# Side-chain replacements in a minibinder against inorganic diphosphatase

The binder covers a highly charged surface of inorganic diphosphatase, built mostly from loops. An acidic cluster with basic residues beside it lies near a loop bearing histidine, lysine and serine, and a pair of aromatic side chains offers a less polar patch.

Target sequence: MQEFTDAKTFLGKMVHIKIDRPKGSSHPKSPDLIYKVNYGYVPDVKAPDGDELDAYLLGVDKPVEEFVGVCIAVIHRTNDNDDKLIIVPEGKEYSDEEIRELTYFQEQYFKSEIIRK

The starting design, a 93-residue minibinder, meets this surface through helices 1 and 4.

Starting sequence: QSQQQRRARERRRELARRLVSIVRDILRDARAAGDREAIAKAEEYLREYERAAREGTPLGPMTPEQERFFAKNLKRSERDLVKILFAQMRALQ

The predicted pose of the binder on its target:
């Protein structure tokens, strides 16, 4: 039985993430779903739904394959067990409004709360 | 019908075709695995989604049974897409 990790435990920490949807790419099954930021996951960490814990990477303009940054917030989707980390370069700050704007391309379809430490 | 209604029907067809593609992939994998329950459910949902893809008719909200089916048979990024497709269809009604 796999161990599940609460996304909130990452708040304030440096986190290594891998990017499987680079900035500017589209979803293979939906060409008009374009990832406006780098999007990926925390390797070797399982969310409560049994899959890897997803993460948005803000503040990096180039498409990248991985990054180490600070988790400044969690998007907690209120209808399921699908939390998303917000990872940024060290020293960068983002308001809740800025996080909403940068993640709107995907989060517009879900109800969620932004959680800070 | 107005041009907006014609565009909405065409968009519903496109969204439904994406659902069909996703469920066909699930059906292929279920057949390879011999998963008889997944095969039966995939075939049931395909009949509904293929009708929507032909006719551009709305789909209702995803049922809890459909949510469980997709959760069991898809990776998270594809599950997010399915939820998005249903939300996009609902916005066209």
């Amino acid at each position: 039985m796999q161990e599940f990790t609460d996304a909130k435990t990452f708040l304030g920490k440096m986190v290594h993430i891998k990017i499987d949807r680079p900035k500017g790419s589209s979803h293979p099954k939906s060409p008009d779903l374009i990832y406006k930021v780098n999007y990926g996951y925390v390797p070797d960490v399982k969310a409560p739904d049994g899959d890897e814990l997803d993460a948005y990477l803000l503040g990096v303009d180039k498409p990248v394959e991985e990054f180490v940054g600070v988790c400044i917030a969690v998007i907690h989707r209120t209808n399921d067990n699908d939390d998303k980390l917000i990872i940024v370069p060290e020293g960068k700050e983002y308001s809740d409004e800025e996080i909403r704007e940068l993640t709107y391309f995907q989060e517009q379809y879900f109800k969620s709360e932004i959680i800070r430490k | 019908q107005s041009q907006q209604q014609r565009r909405a029907r065409e968009r519903r067809r496109e969204l439904a075709r994406r659902l069909v593609s996703i469920v066909r992939d699930i059906l292929r994998d279920a057949r390879a695995a011999g998963d008889r329950e997944a095969i039966a459910k995939a075939e049931e949902y395909l009949r509904e989604y293929e009708r929507a893809a032909r006719e551009g008719t709305p789909l209702g909200p995803m049922t809890p049974e459909q949510e469980r089916f997709f959760a069991k048979n898809l990776k998270r990024s594809e599950r997010d897409l399915v939820k998005i497709l249903f939300a996009q269809m609902r916005a066209l009604q």

All structures here are predictions, and each effect on binding is computed from the modelled interface rather than measured. Each variant is made from the best design so far, called the reference, and compared with it. Replacements always refer to the binder.

## The acidic cluster and its surroundings

The first variant combines R18F, D25R, R76F and K83L. In the starting design, R18 contacts target S30 and D32, D25 pairs with target K29, R76 forms salt bridges with target D49, D54 and D82, and K83 meets target D80 and F110. The predicted loss is large. No reliable binding pose emerges, plausibly because all these replacements remove complementary charges, though none can be singled out.

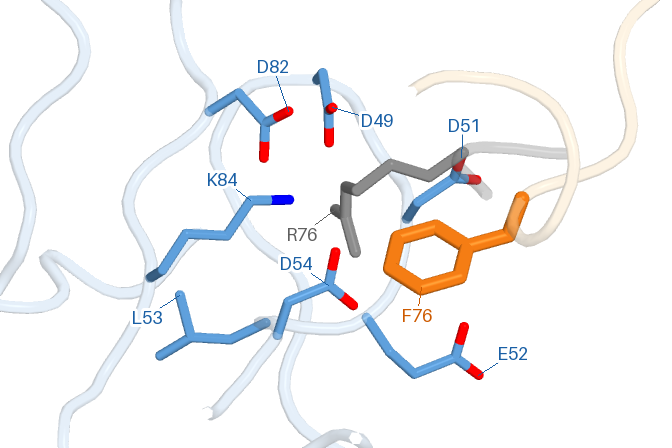
R76F is laid onto the earlier design's pose near target D49, D54 and D82, with the old side chain gray, the new one orange and target residues blue. The close-ups each come from a single predicted structure, whose polar contacts are dashed; some don't hold up in repeat predictions, and the text doesn't count them.

D25N and A87L alter the aspartate paired with target K29 and the alanine resting against target Y109. This variant comes out far behind in the prediction, and its placement is too uncertain to yield contacts. The missing charge, crowding by the larger leucine, or both could be responsible.

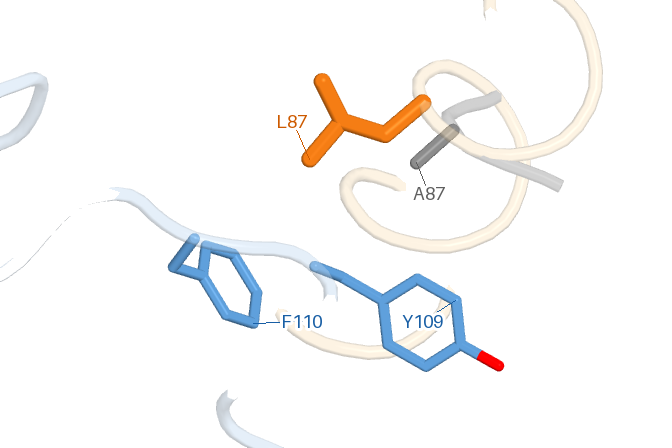
A87L is shown beside target Y109 and F110.

R76V and R79H replace the arginine in the acidic cluster and the one bridging to target D51. A large predicted loss follows, without a dependable pose. Valine is short and nonpolar and histidine is mostly neutral, so both probably suit these carboxylates poorly.

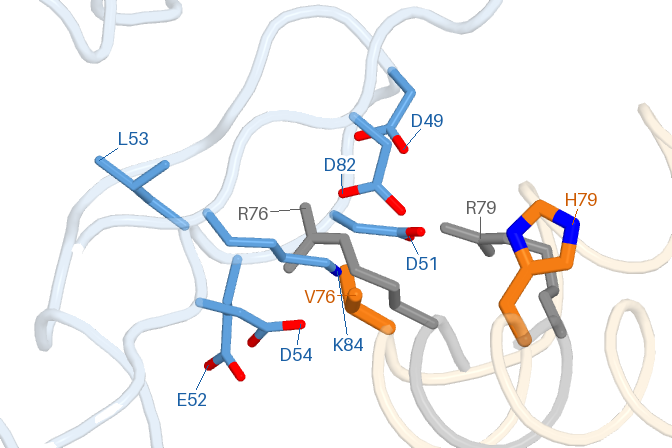
R76V and R79H appear with target D49, D51, D54 and D82.

S77T adds a methyl group to a serine that only grazes target R21 and H27. The variant comes out ahead in the prediction and becomes the reference. T77 hydrogen-bonds to target R21, lies against target R21 and Y39, and makes a backbone hydrogen bond with target H27. Binder R76 also shifts, giving up bonds to the backbone of target D51 and E52 and gaining contacts with target D20, G40 and Y41. Threonine likely fills the site better while retaining a hydroxyl.

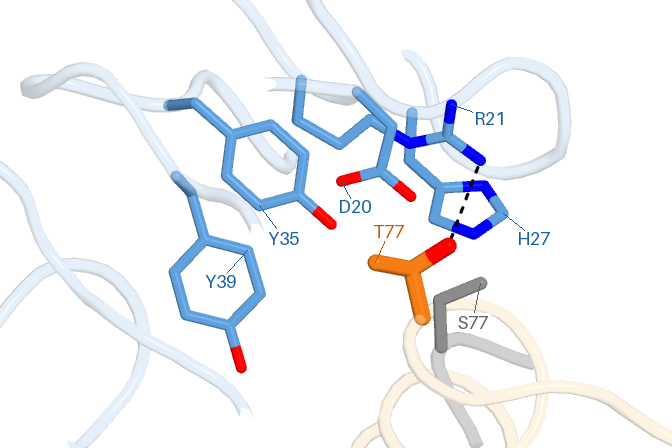
S77T is drawn among target R21, H27 and Y39.

Next come R76Q and L81G. R76 now forms salt bridges with target D20 and D54, while L81 nestles against target H27, K29 and S30. The prediction puts this pair far behind and cannot place the binder reliably. Glutamine lacks the charge, and glycine both removes a nonpolar contact and tends to loosen a helix, so either could contribute.

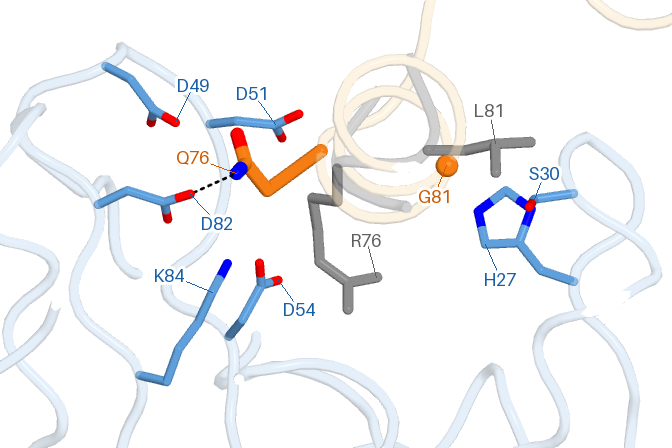
R76Q and L81G are shown with target H27, S30, D51 and D54.

## The lysine-bearing loop and nearby charge pairs

R18Y is combined with G60A. R18 hydrogen-bonds to target S30 and pairs with target D32, whereas G60 sits in a binder loop with no persistent target contact. The result is a predicted gain, and both replacements carry forward. Y18 lies against target S30 and P31, and binder T77 gains a hydrogen bond to target H27. An aromatic ring against proline may compensate for the lost salt bridge, although binder E14 now sits near the like charge of target D32.

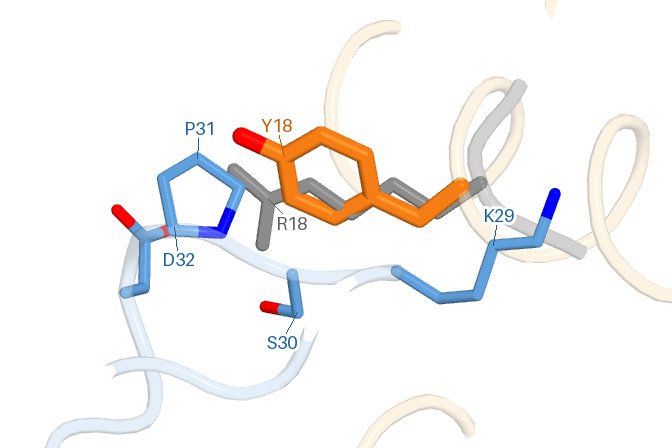
R18Y is seen alongside target S30, P31 and D32.

A60G alone restores glycine at that loop position, where alanine makes no lasting contact with the target. The prediction is essentially level, so the reference keeps A60. Glycine finds no steady partner either, which suggests that R18Y supplies the preceding gain.

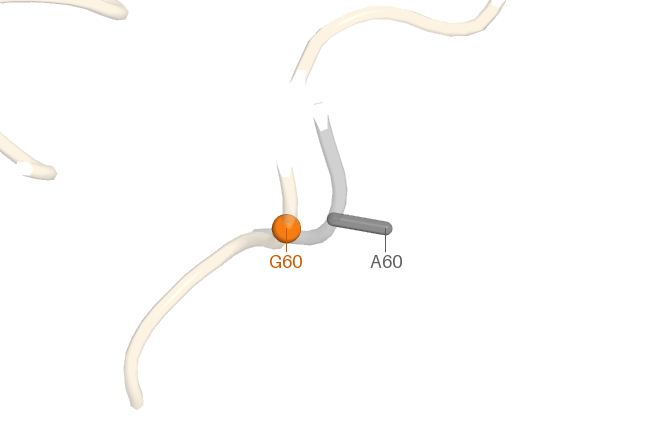
A60G is shown with no target residue close enough to draw.

R79M and D80I put nonpolar side chains on helix 4. R79 pairs with target D49 and D51, while binder D80 bridges to target R77 and K84 and touches target F110. The variant falls far behind in the prediction, with no trustworthy pose. Binder D80 does lie near target aspartates, but any relief from repulsion seems outweighed by the salt bridges removed at the two positions.

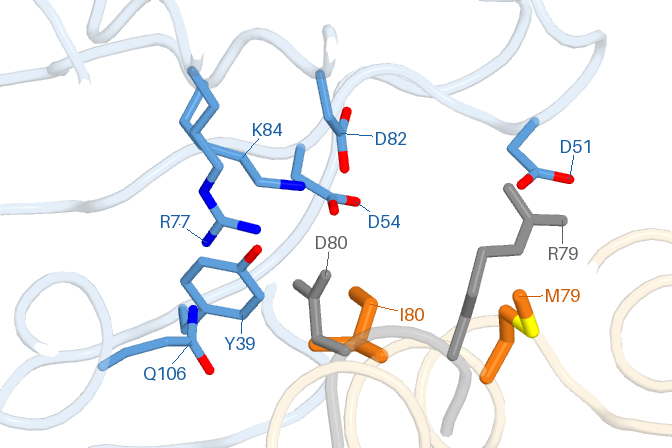
R79M and D80I appear with target D51, R77 and K84.

Y18R, S21K, L74A and R79K enter together. In the reference, Y18 rests on target S30 and P31, S21 hydrogen-bonds to target K29, loop residue L74 brushes target D51, and R79 pairs with target D49 and D51. The combination brings a predicted gain and becomes the reference. R18 recovers its bonds to target S30 and D32, K21 leans against target K29, A74 has no steady contact, and K79 pairs with target D51. Binder E78 gains a salt bridge to target K29, which may help even though binder K75 also approaches that lysine. This comparison alone cannot divide the credit.

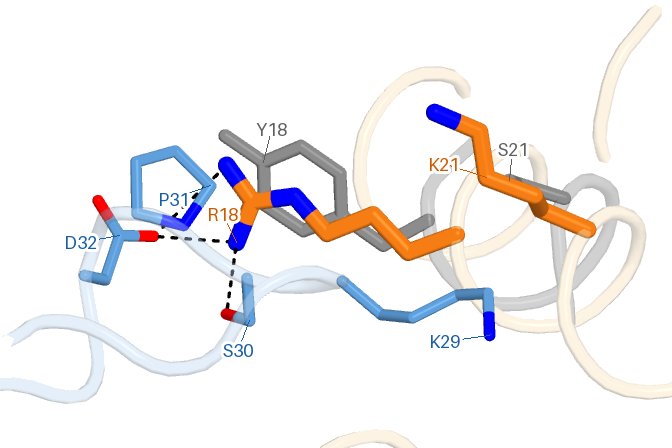
Y18R and S21K are drawn beside target K29, S30, P31 and D32.

## Where the start of helix 4 meets the target

E78K reverses the charge of the glutamate that lies against target K29 and pairs with it. The predicted loss is large. K78 makes only glancing contact with target H27 and K29, and binder K21 loses its contact with the latter. The likely cause is that attraction to the target lysine has turned into repulsion.

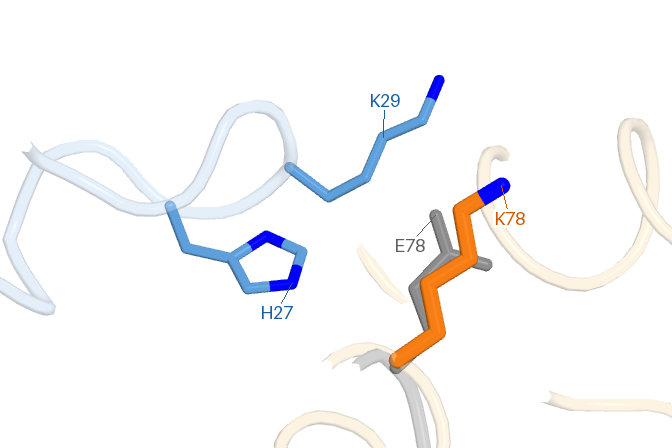
E78K is shown near target H27 and K29.

T77D and E78D replace the threonine hydrogen-bonded to target R21 and H27 and the glutamate paired with target K29. This variant comes out behind in the prediction. D77 forms a salt bridge with target R21 but sits near the negative charge of target D20. D78 retains the bridge to target K29 and bonds to target H27, while binder R76 loses its bond to the backbone of target G40. Repulsion at 77 or shorter reach at 78 may offset the new interactions.

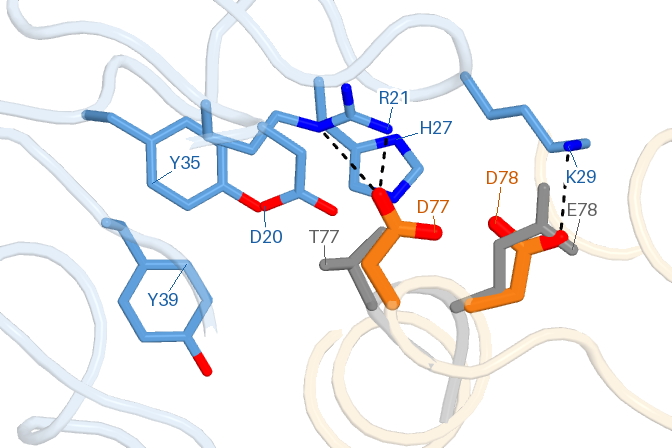
T77D and E78D appear among target D20, R21, H27 and K29.

T77S and E78N change the same partners of target R21, H27 and K29 to smaller, neutral residues. The outcome is a predicted loss. S77 still hydrogen-bonds to target R21 but lacks threonine's close packing, and N78 touches target K29 without a salt bridge. Both the missing methyl and the missing charge plausibly matter.

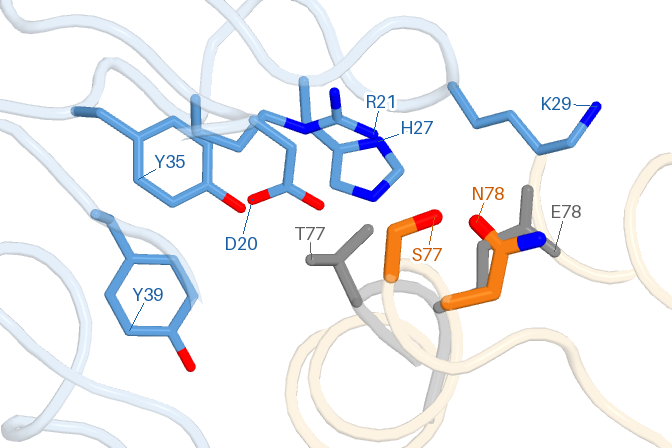
T77S and E78N are drawn with target R21, H27 and K29.

K79R and D80E preserve charge while lengthening the side chains. K79 pairs with target D51, and binder D80 contacts target R77, K84 and F110. In the prediction, the variant trails by a wide margin. R79 pairs with target D49 instead, and E80 keeps its salt bridges but rests against target Q106 in place of F110. Binder K83 gains a bridge to target D82 while approaching the like charge of target R77. The added length may distort a closely spaced network of charges.

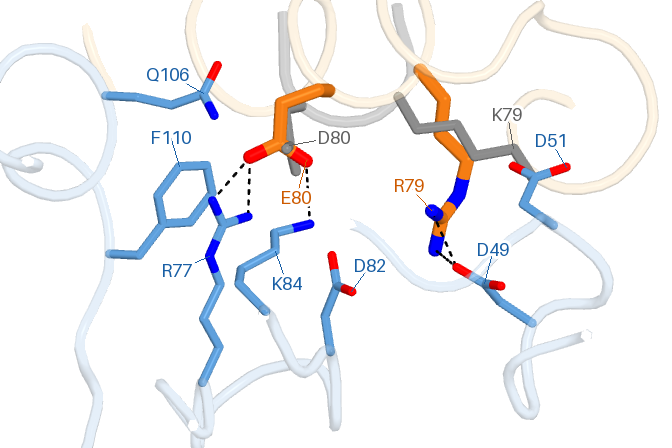
K79R and D80E are shown with target D49, D51, R77, K84, Q106 and F110.

T77Q and K79Y replace the threonine bonded to target R21 and H27 and the lysine paired with target D51. Together they produce a large predicted loss. Q77 hydrogen-bonds to target D20 and R21, Y79 finds no stable partner, and binder D80 loses contact with target F110. The missing salt bridge is a likely cost, though glutamine may also contribute.

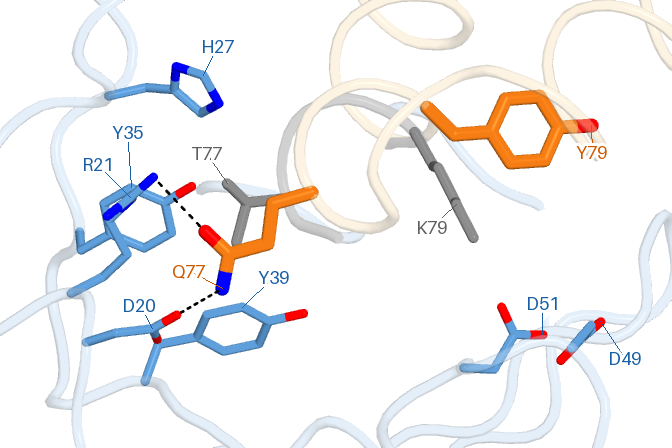
T77Q and K79Y appear near target D20, R21, D49 and D51.

K79R alone exchanges the lysine paired with target D51 for arginine. The variant comes out behind in the prediction. R79 reaches both target D49 and D51, and further contacts appear elsewhere, so the contacts do not explain the loss. The comparison does suggest that R79K contributes to the earlier combined gain.

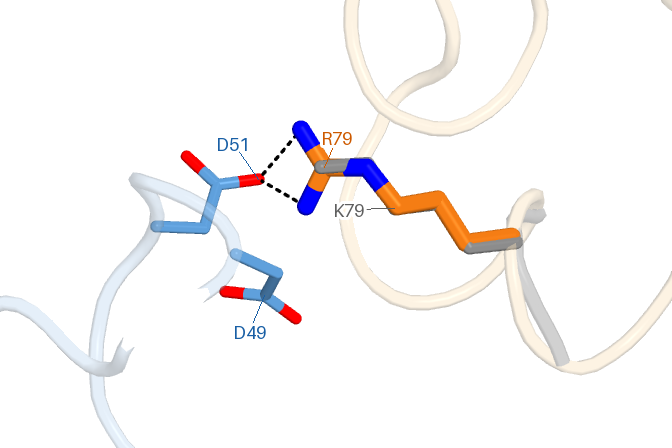
K79R is drawn with target D49 and D51.

A60G and E78Q change the loop alanine, which has no steady target partner, and the glutamate bridging to target K29. A predicted loss results. G60 remains without steady contact, Q78 only skims target H27 and K29, and binder K21 no longer rests on that lysine. Since A60G alone is about neutral in an earlier reference, the lost charge at 78 is the probable cause.

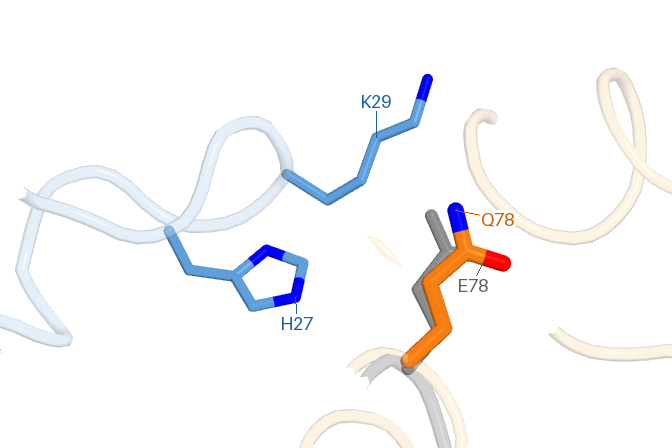
E78Q is seen beside target H27 and K29.

R18K and T77Q replace the arginine contacting target S30, P31 and D32 and the threonine bonded to target R21 and H27. The prediction places this variant far behind. K18 keeps the bonds to target S30 and D32 but loses contact with target P31, and Q77 bonds to and lies against target D20 and R21. These contacts do not account for so large a loss. Both variants containing Q77 fare poorly, hinting that glutamine is too long here, but neither isolates it.

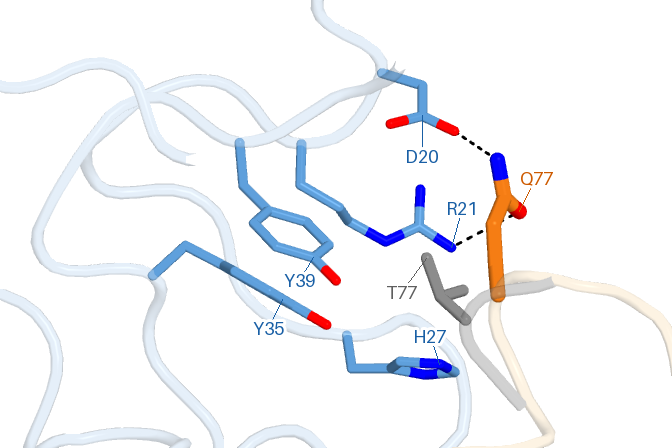
T77Q is shown among target D20, R21, H27 and Y39.

## The interface as a whole

The best design carries S21K, G60A, L74A, S77T and R79K, with position 18 back at its original arginine. It comes out far ahead of the starting design in the prediction, and its interface is modelled with confidence.

Final sequence: QSQQQRRARERRRELARRLVKIVRDILRDARAAGDREAIAKAEEYLREYERAAREGTPLAPMTPEQERFFAKNAKRTEKDLVKILFAQMRALQ

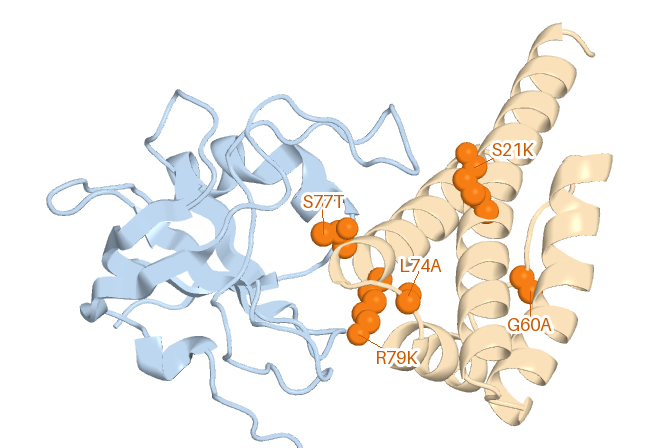
The whole final complex shows the target in pale blue and the binder in pale orange, with side chains that differ from the start as orange spheres.

The predictions favor a closely fitted run of polar side chains on helix 4: arginine at 76 for target D20 and D54, threonine at 77 for target R21 and H27, glutamate at 78 for target K29, lysine at 79 for target D51, and aspartate at 80 for target R77 and K84. Single replacements support the choices at 77, 78 and 79, while the evidence for 76 and 80 comes only from combinations.

Farther along that helix, the modelled interface uses nonpolar L81 against target H27, K29 and S30, and I84 against target L33, Y109 and F110. Binder K83 pairs with target D80, and binder Q88 hydrogen-bonds to target Y109. On helix 1, R11 and R18 pair with target D32, while K21 and D25 meet target K29. Position 18 also accommodates tyrosine, and position 60 appears indifferent between glycine and alanine.

The predictions disfavor neutralizing or reversing the charge at 78, along with combinations that strip the charges from 76, 79 or 80, put glutamine at 77, or lengthen 80. Side-chain size and shape appear to matter alongside charge, since even arginine for lysine at 79 brings a predicted loss despite its added contacts.